Designing a nanobody against a colicin-like immunity protein

The starting design is a nanobody (VHH) modelled against a self-protective colicin-like immunity protein from Burkholderiaceae.

Target sequence: MKDSEIDYVLVKEKLLSVLDRYKDVLDGETLDSVEHFIAHDEYEMAYEGLFIELMKIHFNPSDIDMNVYLKIGEILNLDKESIFDSEFWVHLTEYVKGVYNV

Starting nanobody: QVQLVESGGGLVQAGGSLRLSCAASGFTSSILAMHWYRQAPGKEREWVAAIASTAVFTHYADSVKGRFTISRDNAKNTVYLQMNSLKPEDTAVYYCNVATKVGRGRKQHYWGQGTQVTVSA

Residues are numbered sequentially along each chain, without an antibody numbering scheme. The nanobody's A33, H35, W47, A50, A52 and F57 surround F84, on a target loop. CDR2 also lies against the target's helices, at S33, H36, F37, I52 and E53, while CDR3 reaches target D3, Y8, E42, E44 and E81. Every structure and every effect on binding described here is a computational judgement, not a measurement.

Replacements are always in the nanobody, and each step is made from and compared with the best design so far.

1. Q: F57 in CDR2 rests against target G49, I52, E53 and F84. What does F57S do?

A: It is predicted to impair binding severely and is dropped. No reliable pose emerges, probably because a small, polar serine cannot fill the space between helix and loop that the ring occupies.

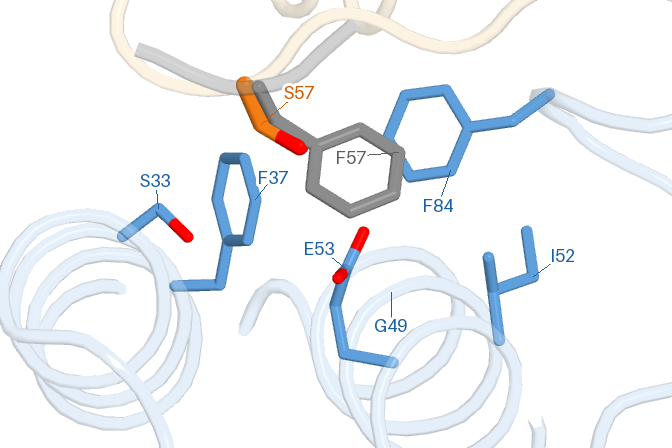
F57S beside target F37, G49, I52, E53 and F84, with the old side chain gray, the new one orange and target residues blue. Dashes in these pictures mark polar contacts in a single prediction; the text counts only contacts that most of the models share.

2. Q: R104 in CDR3 lies against target D3 and Y8. What happens with R104T?

A: The replacement is predicted to be harmless, but offers no gain and is not kept. Threonine hydrogen bonds to D3, which may offset the lost packing.

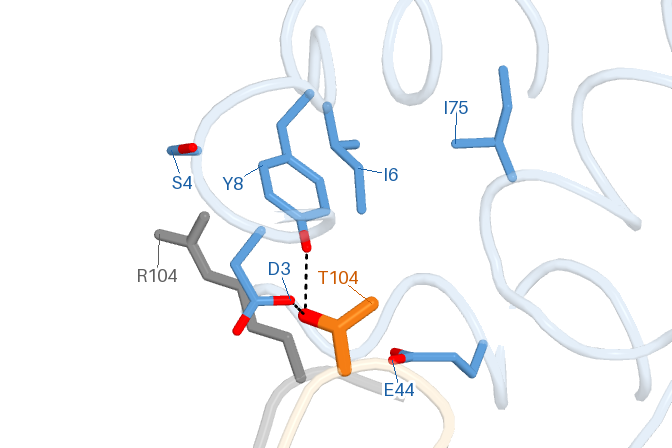
R104T with target D3, Y8 and E44.

3. Q: V56 in CDR2 touches target E29, and its backbone hydrogen bonds to target S33. How does V56N fare?

A: It is predicted to improve binding and is carried forward. The contacts stay the same, so they do not explain the gain, though a polar amide may suit the acidic E29 better than valine does.

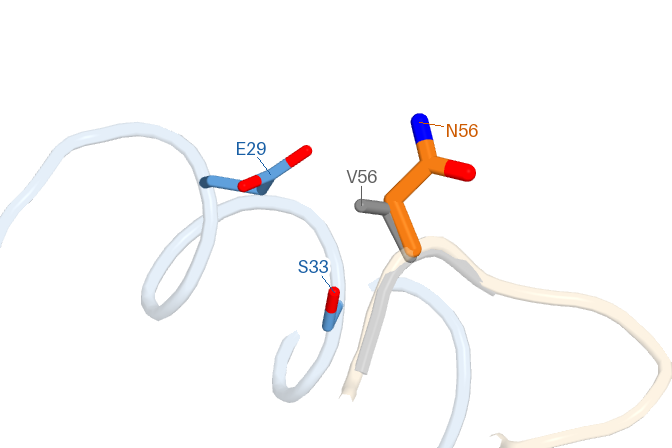
V56N with target E29 and S33.

4. Q: N56 contacts target E29 and S33, F57 sits against target F37, G49, I52, E53 and F84, and R104 has no steady partner in this model. What comes of N56Y, F57R and R104Y together?

A: They are predicted to destabilize the complex greatly and are discarded. The nanobody finds no convincing placement. Given step 1, losing F57 is a likely cause, although the tyrosines may contribute.

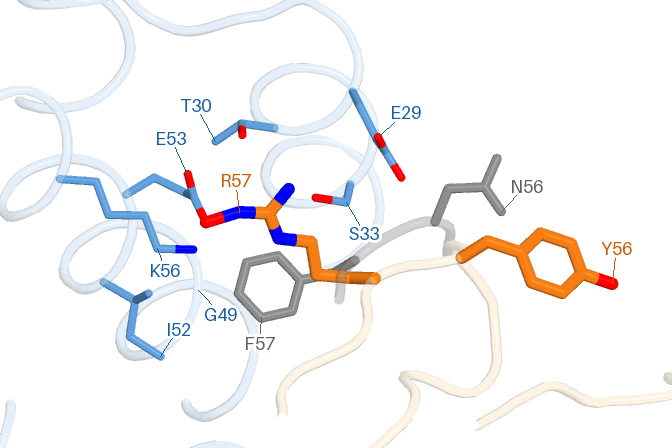
F57R and N56Y with target E29, S33, I52, E53 and K56.

5. Q: In CDR2, T54 hydrogen bonds to target H36, and A55 touches target S33, H36 and F37. K101 in CDR3 forms a salt bridge with target E42. What about T54E, A55T and K101R?

A: This set is predicted to stabilize the complex, and all three are kept. T55 adds a hydrogen bond to target S33 while preserving the packing, and R101 pairs with both E42 and E44, plausibly because arginine's broad charged group can span neighbouring acids. E54 lies against H36, N56 shifts its backbone bond from S33 to E29, and F57 loses touch with F37. No single replacement can be credited.

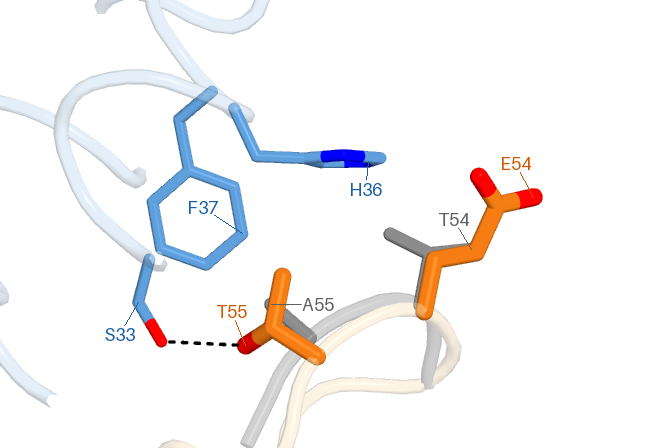
A55T and T54E with target S33, H36 and F37.

6. Q: A33 in CDR1 touches target F84, A52 in CDR2 touches target F37 and F84, and T55 contacts target S33, H36 and F37. What is the effect of A33I, A52Y and T55N?

A: A large loss of binding is predicted, so none is retained. The model gives no dependable pose. Larger side chains in place of the alanines may crowd F84, though T55N could share the blame.

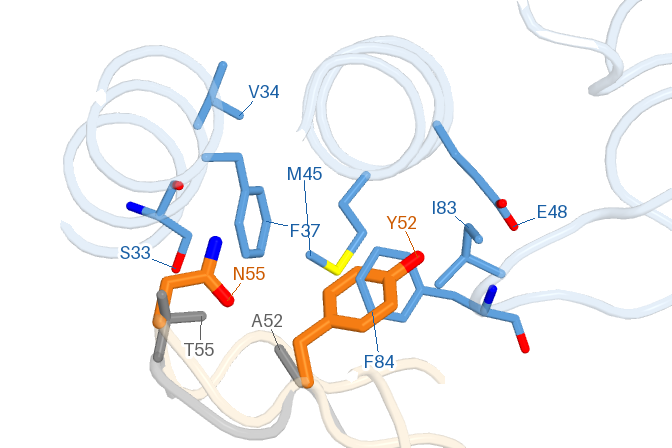
A52Y and T55N, overlaid on the earlier design's pose, with target S33, F37, M45 and F84.

7. Q: S30 in CDR1, S53 in CDR2 and A99 in CDR3 have no steady contact with the target. What do S30R, S53A and A99I do?

A: Together they are predicted to be helpful, and they join the best design so far. R30 forms a salt bridge with target E42, which L32 now also touches, and I99 packs against target I83. A53 still has no steady contact. The added charge pairing and hydrophobic contact are both plausible sources of the gain.

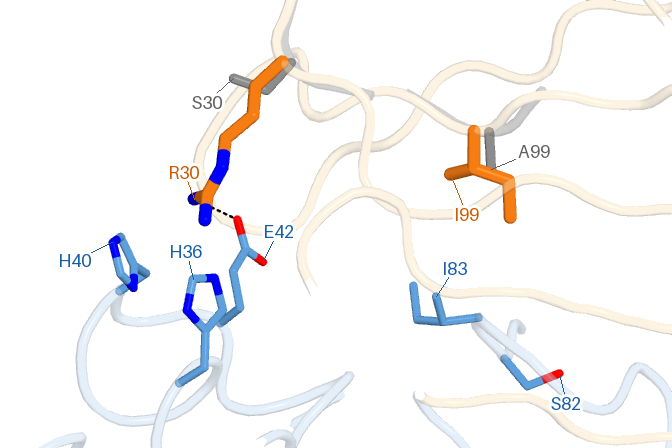
S30R and A99I with target H40, E42 and I83.

8. Q: T55 hydrogen bonds to target S33 and fits against it, H36 and F37. What follows from T55S?

A: This replacement is predicted to impair binding, so threonine stays. Serine keeps the hydrogen bond but no longer packs against H36, although the backbone of E54 gains a bond to that histidine. Threonine's methyl group appears to help fill the space against the helix.

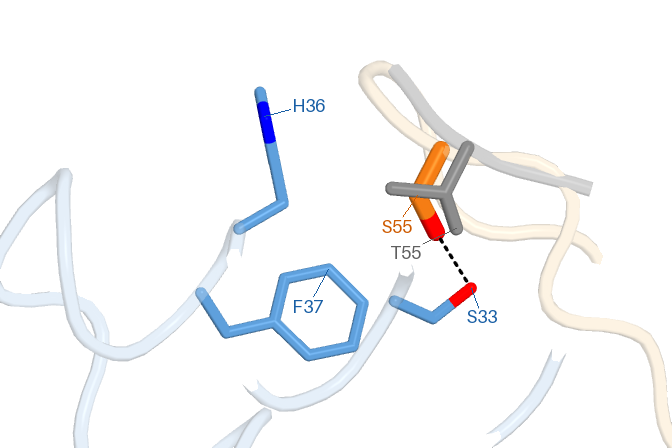
T55S with target S33, H36 and F37.

9. Q: L32 in CDR1 touches target E42 and M45, T55 contacts target S33, H36 and F37, and F57 meets target G49, I52, E53 and F84. How do L32E, T55A and F57L fare?

A: They are predicted to be very harmful and are set aside. E32 puts a negative charge near target E42 and E44, and R101 loses its salt bridge to E44. A55 gives up the hydrogen bond and the H36 contact, while L57 no longer reaches G49 or I52. Repulsion and poorer packing probably combine.

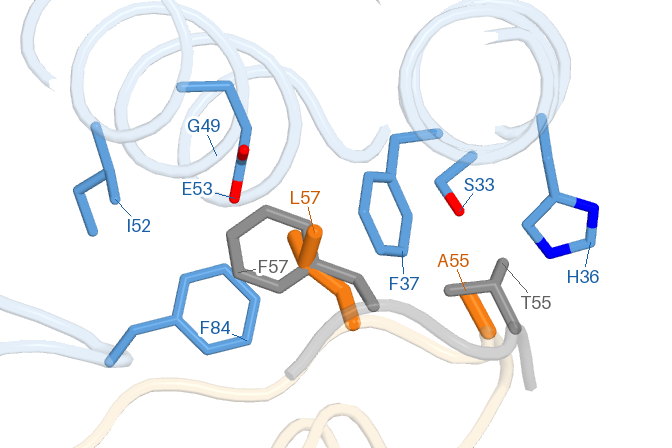
F57L and T55A with target S33, H36, F37, G49, I52, E53 and F84.

10. Q: E54 hydrogen bonds to target H36, T55 does so to target S33, and R104 leans on target D3 and Y8. What happens with E54G, T55V and R104P?

A: The combination is predicted to destabilize the complex and is left behind. G54 only grazes H36, and P104 has no steady partner. V55 packs much as threonine does but lacks the hydroxyl. The lost hydrogen bonds along the helix may be responsible, though proline could also alter CDR3.

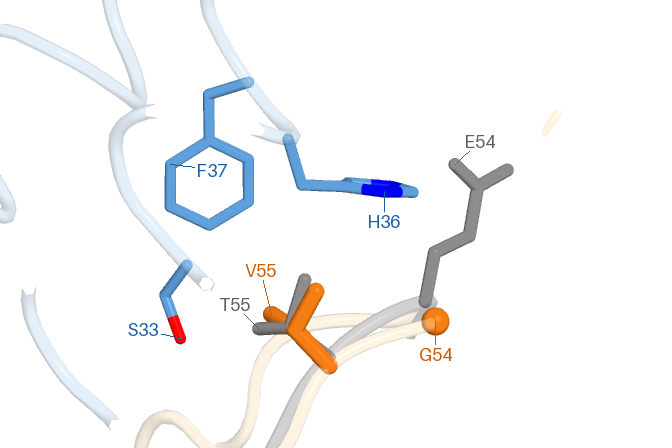
T55V and E54G with target S33, H36 and F37.

11. Q: L32 touches target E42 and M45, A33 touches target F84, and F57 lies against target G49, I52, E53 and F84. What results from L32I, A33M and F57E?

A: Binding is predicted to be sharply impaired, and the set is rejected. No trustworthy pose is found. Glutamate at 57 would remove the ring and bring like charge near target E53, and methionine might crowd F84, but these effects cannot be separated.

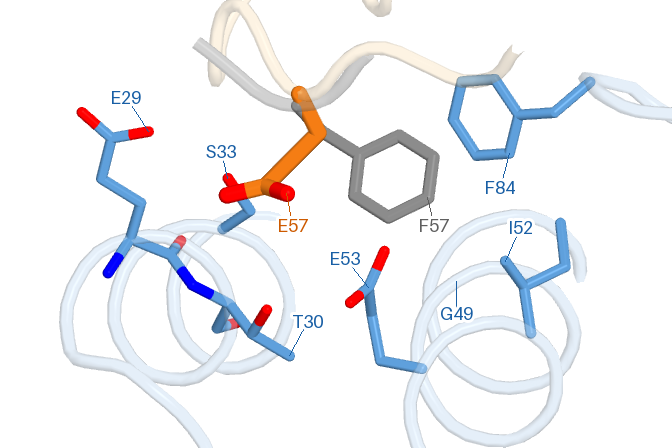
F57E, overlaid on the earlier design's pose, with target G49, I52, E53 and F84.

12. Q: T55 hydrogen bonds to target S33. In CDR3, G105 just brushes target E44, and K107 forms a salt bridge with target E81 and touches I83. What about T55A, G105R and K107R?

A: These are predicted to be harmful and are not adopted. R105 reaches target D3, I6 and the backbone of I75, and R107 keeps the salt bridge while adding a bond to the backbone of E81. However, A55 cannot hydrogen bond through its side chain, E54 holds H36 only through its backbone, and L32 leaves E42. The losses may outweigh the new contacts, or CDR3 may need glycine's flexibility.

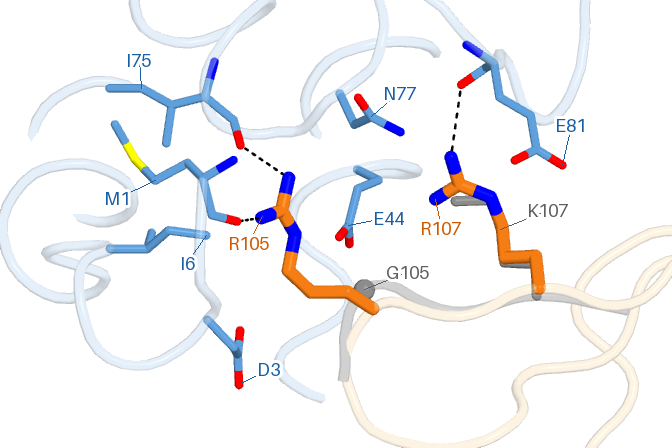
K107R and G105R with target D3, I6, I75 and E81.

13. Q: L32 touches target E42 and M45, H59 in CDR2 touches target I52 and D85 and hydrogen bonds to K56, and K107 pairs with target E81. What do L32W, H59K and K107H do?

A: They are predicted to destabilize the complex markedly and go no further. W32 spreads over target E42, E44, M45 and I83, but K59 loses the bond to K56 and H107 loses the salt bridge. The framework's W47 also lets go of F84 and D85, suggesting that the nanobody shifts on the target loop.

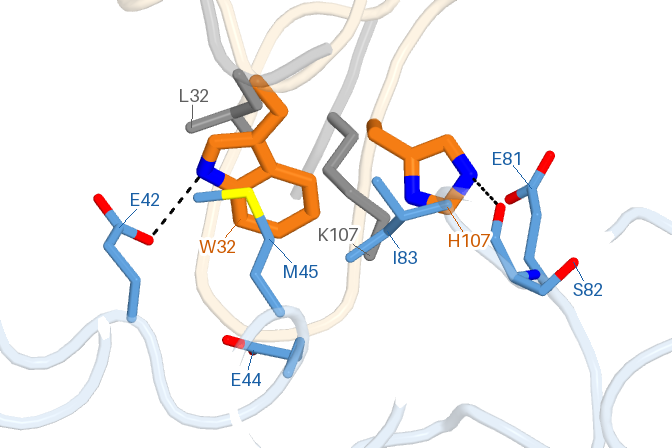
L32W and K107H with target E42, E44, M45, E81, S82 and I83.

14. Q: A50 in CDR2 touches target F84, R104 lies against target D3 and Y8, and H109 in CDR3 hydrogen bonds to target E81. What comes of A50L, R104K and H109E?

A: The prediction is that they badly impair binding, so they are dropped. K104 keeps the same partners, while E109 has no steady contact, perhaps because E81 repels it. L50 still touches F84, but W47 loses both its packing and its hydrogen bond there. The extra bulk may displace the target loop.

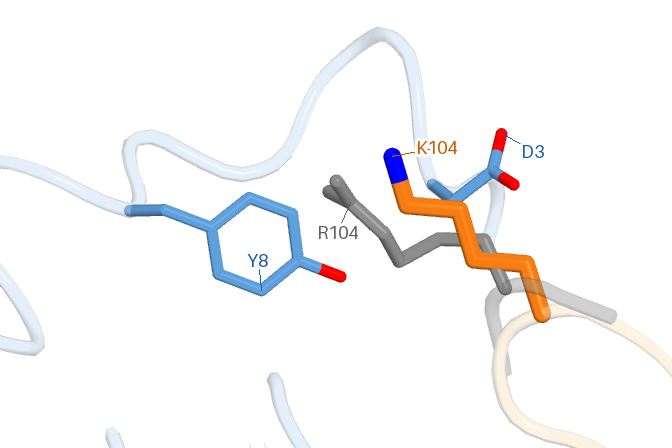
R104K with target D3 and Y8.

15. Q: L32 lies against target E42 and M45. How does L32P fare?

A: Proline is predicted to be harmful, and leucine remains. P32 keeps the M45 contact but loses E42. Its shorter reach is a likely cause, and its rigid backbone may also reshape CDR1.

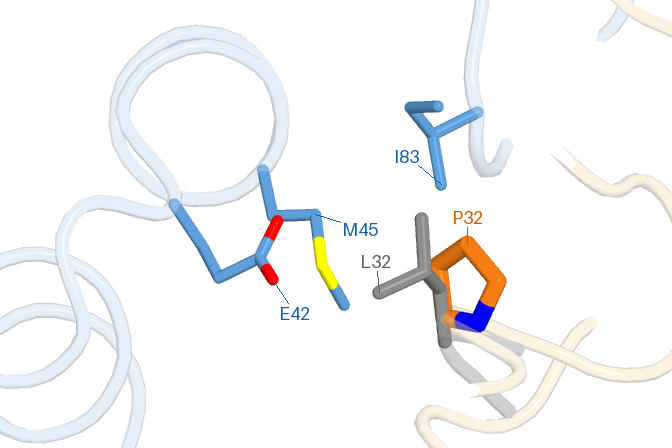
L32P with target E42, M45 and I83.

16. Q: The nanobody's A33 touches target F84. What happens with A33S?

A: Binding is predicted to be essentially unchanged, and alanine is kept. Serine still touches F84 and adds a hydrogen bond to the backbone of target I83. The cost of burying a hydroxyl may cancel that benefit.

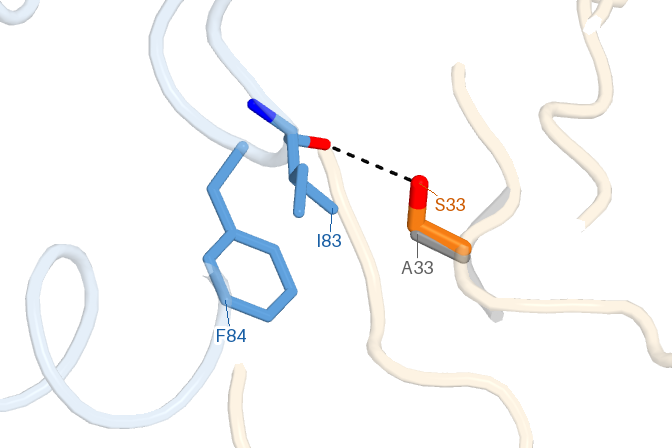
A33S with target I83 and F84.

The best design overall comes from step 7 and carries S30R, S53A, T54E, A55T, V56N, A99I and K101R. It is predicted to bind far better than the start, with a confidently modelled interface.

Final nanobody: QVQLVESGGGLVQAGGSLRLSCAASGFTSRILAMHWYRQAPGKEREWVAAIAAETNFTHYADSVKGRFTISRDNAKNTVYLQMNSLKPEDTAVYYCNVITRVGRGRKQHYWGQGTQVTVSA

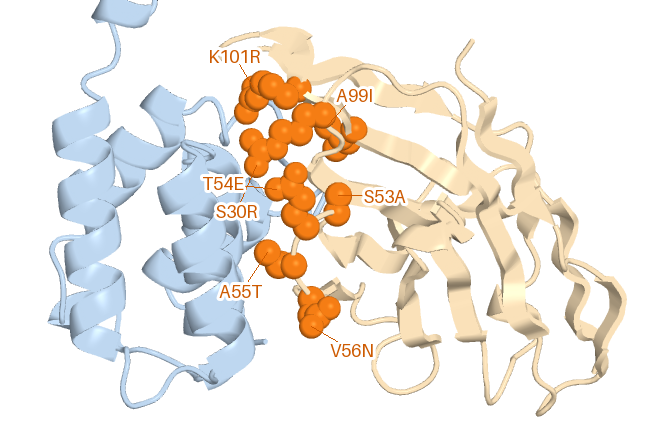
The whole final complex, with the target pale blue, the nanobody pale orange and side chains that differ from the start as orange spheres.

The predictions favor a snug pocket around target F84, with small side chains at nanobody positions 33, 50 and 52, W47 against the loop, and an aromatic F57 reaching to target G49 and I52. I99 extends the hydrophobic contact to target I83. Along the helix bearing target E29, S33, H36 and F37, they favor asparagine at 56 and threonine at 55, which supplies both a hydroxyl and a methyl group, with E54 alongside.

Around the target's acidic residues, the favored design places R30 and R101 at E42, R101 also at E44, and K107 and H109 at E81, with L32 against E42 and M45. Position 104 tolerates threonine as well as arginine.

The predictions argue against serine at 55 or 57 and proline at 32. Less certainly, because these changes only come in combinations, they disfavor added bulk around F84 and negative charges facing the target's glutamates. Extra contacts elsewhere are not predicted to compensate when W47 loses its hold on the F84 loop.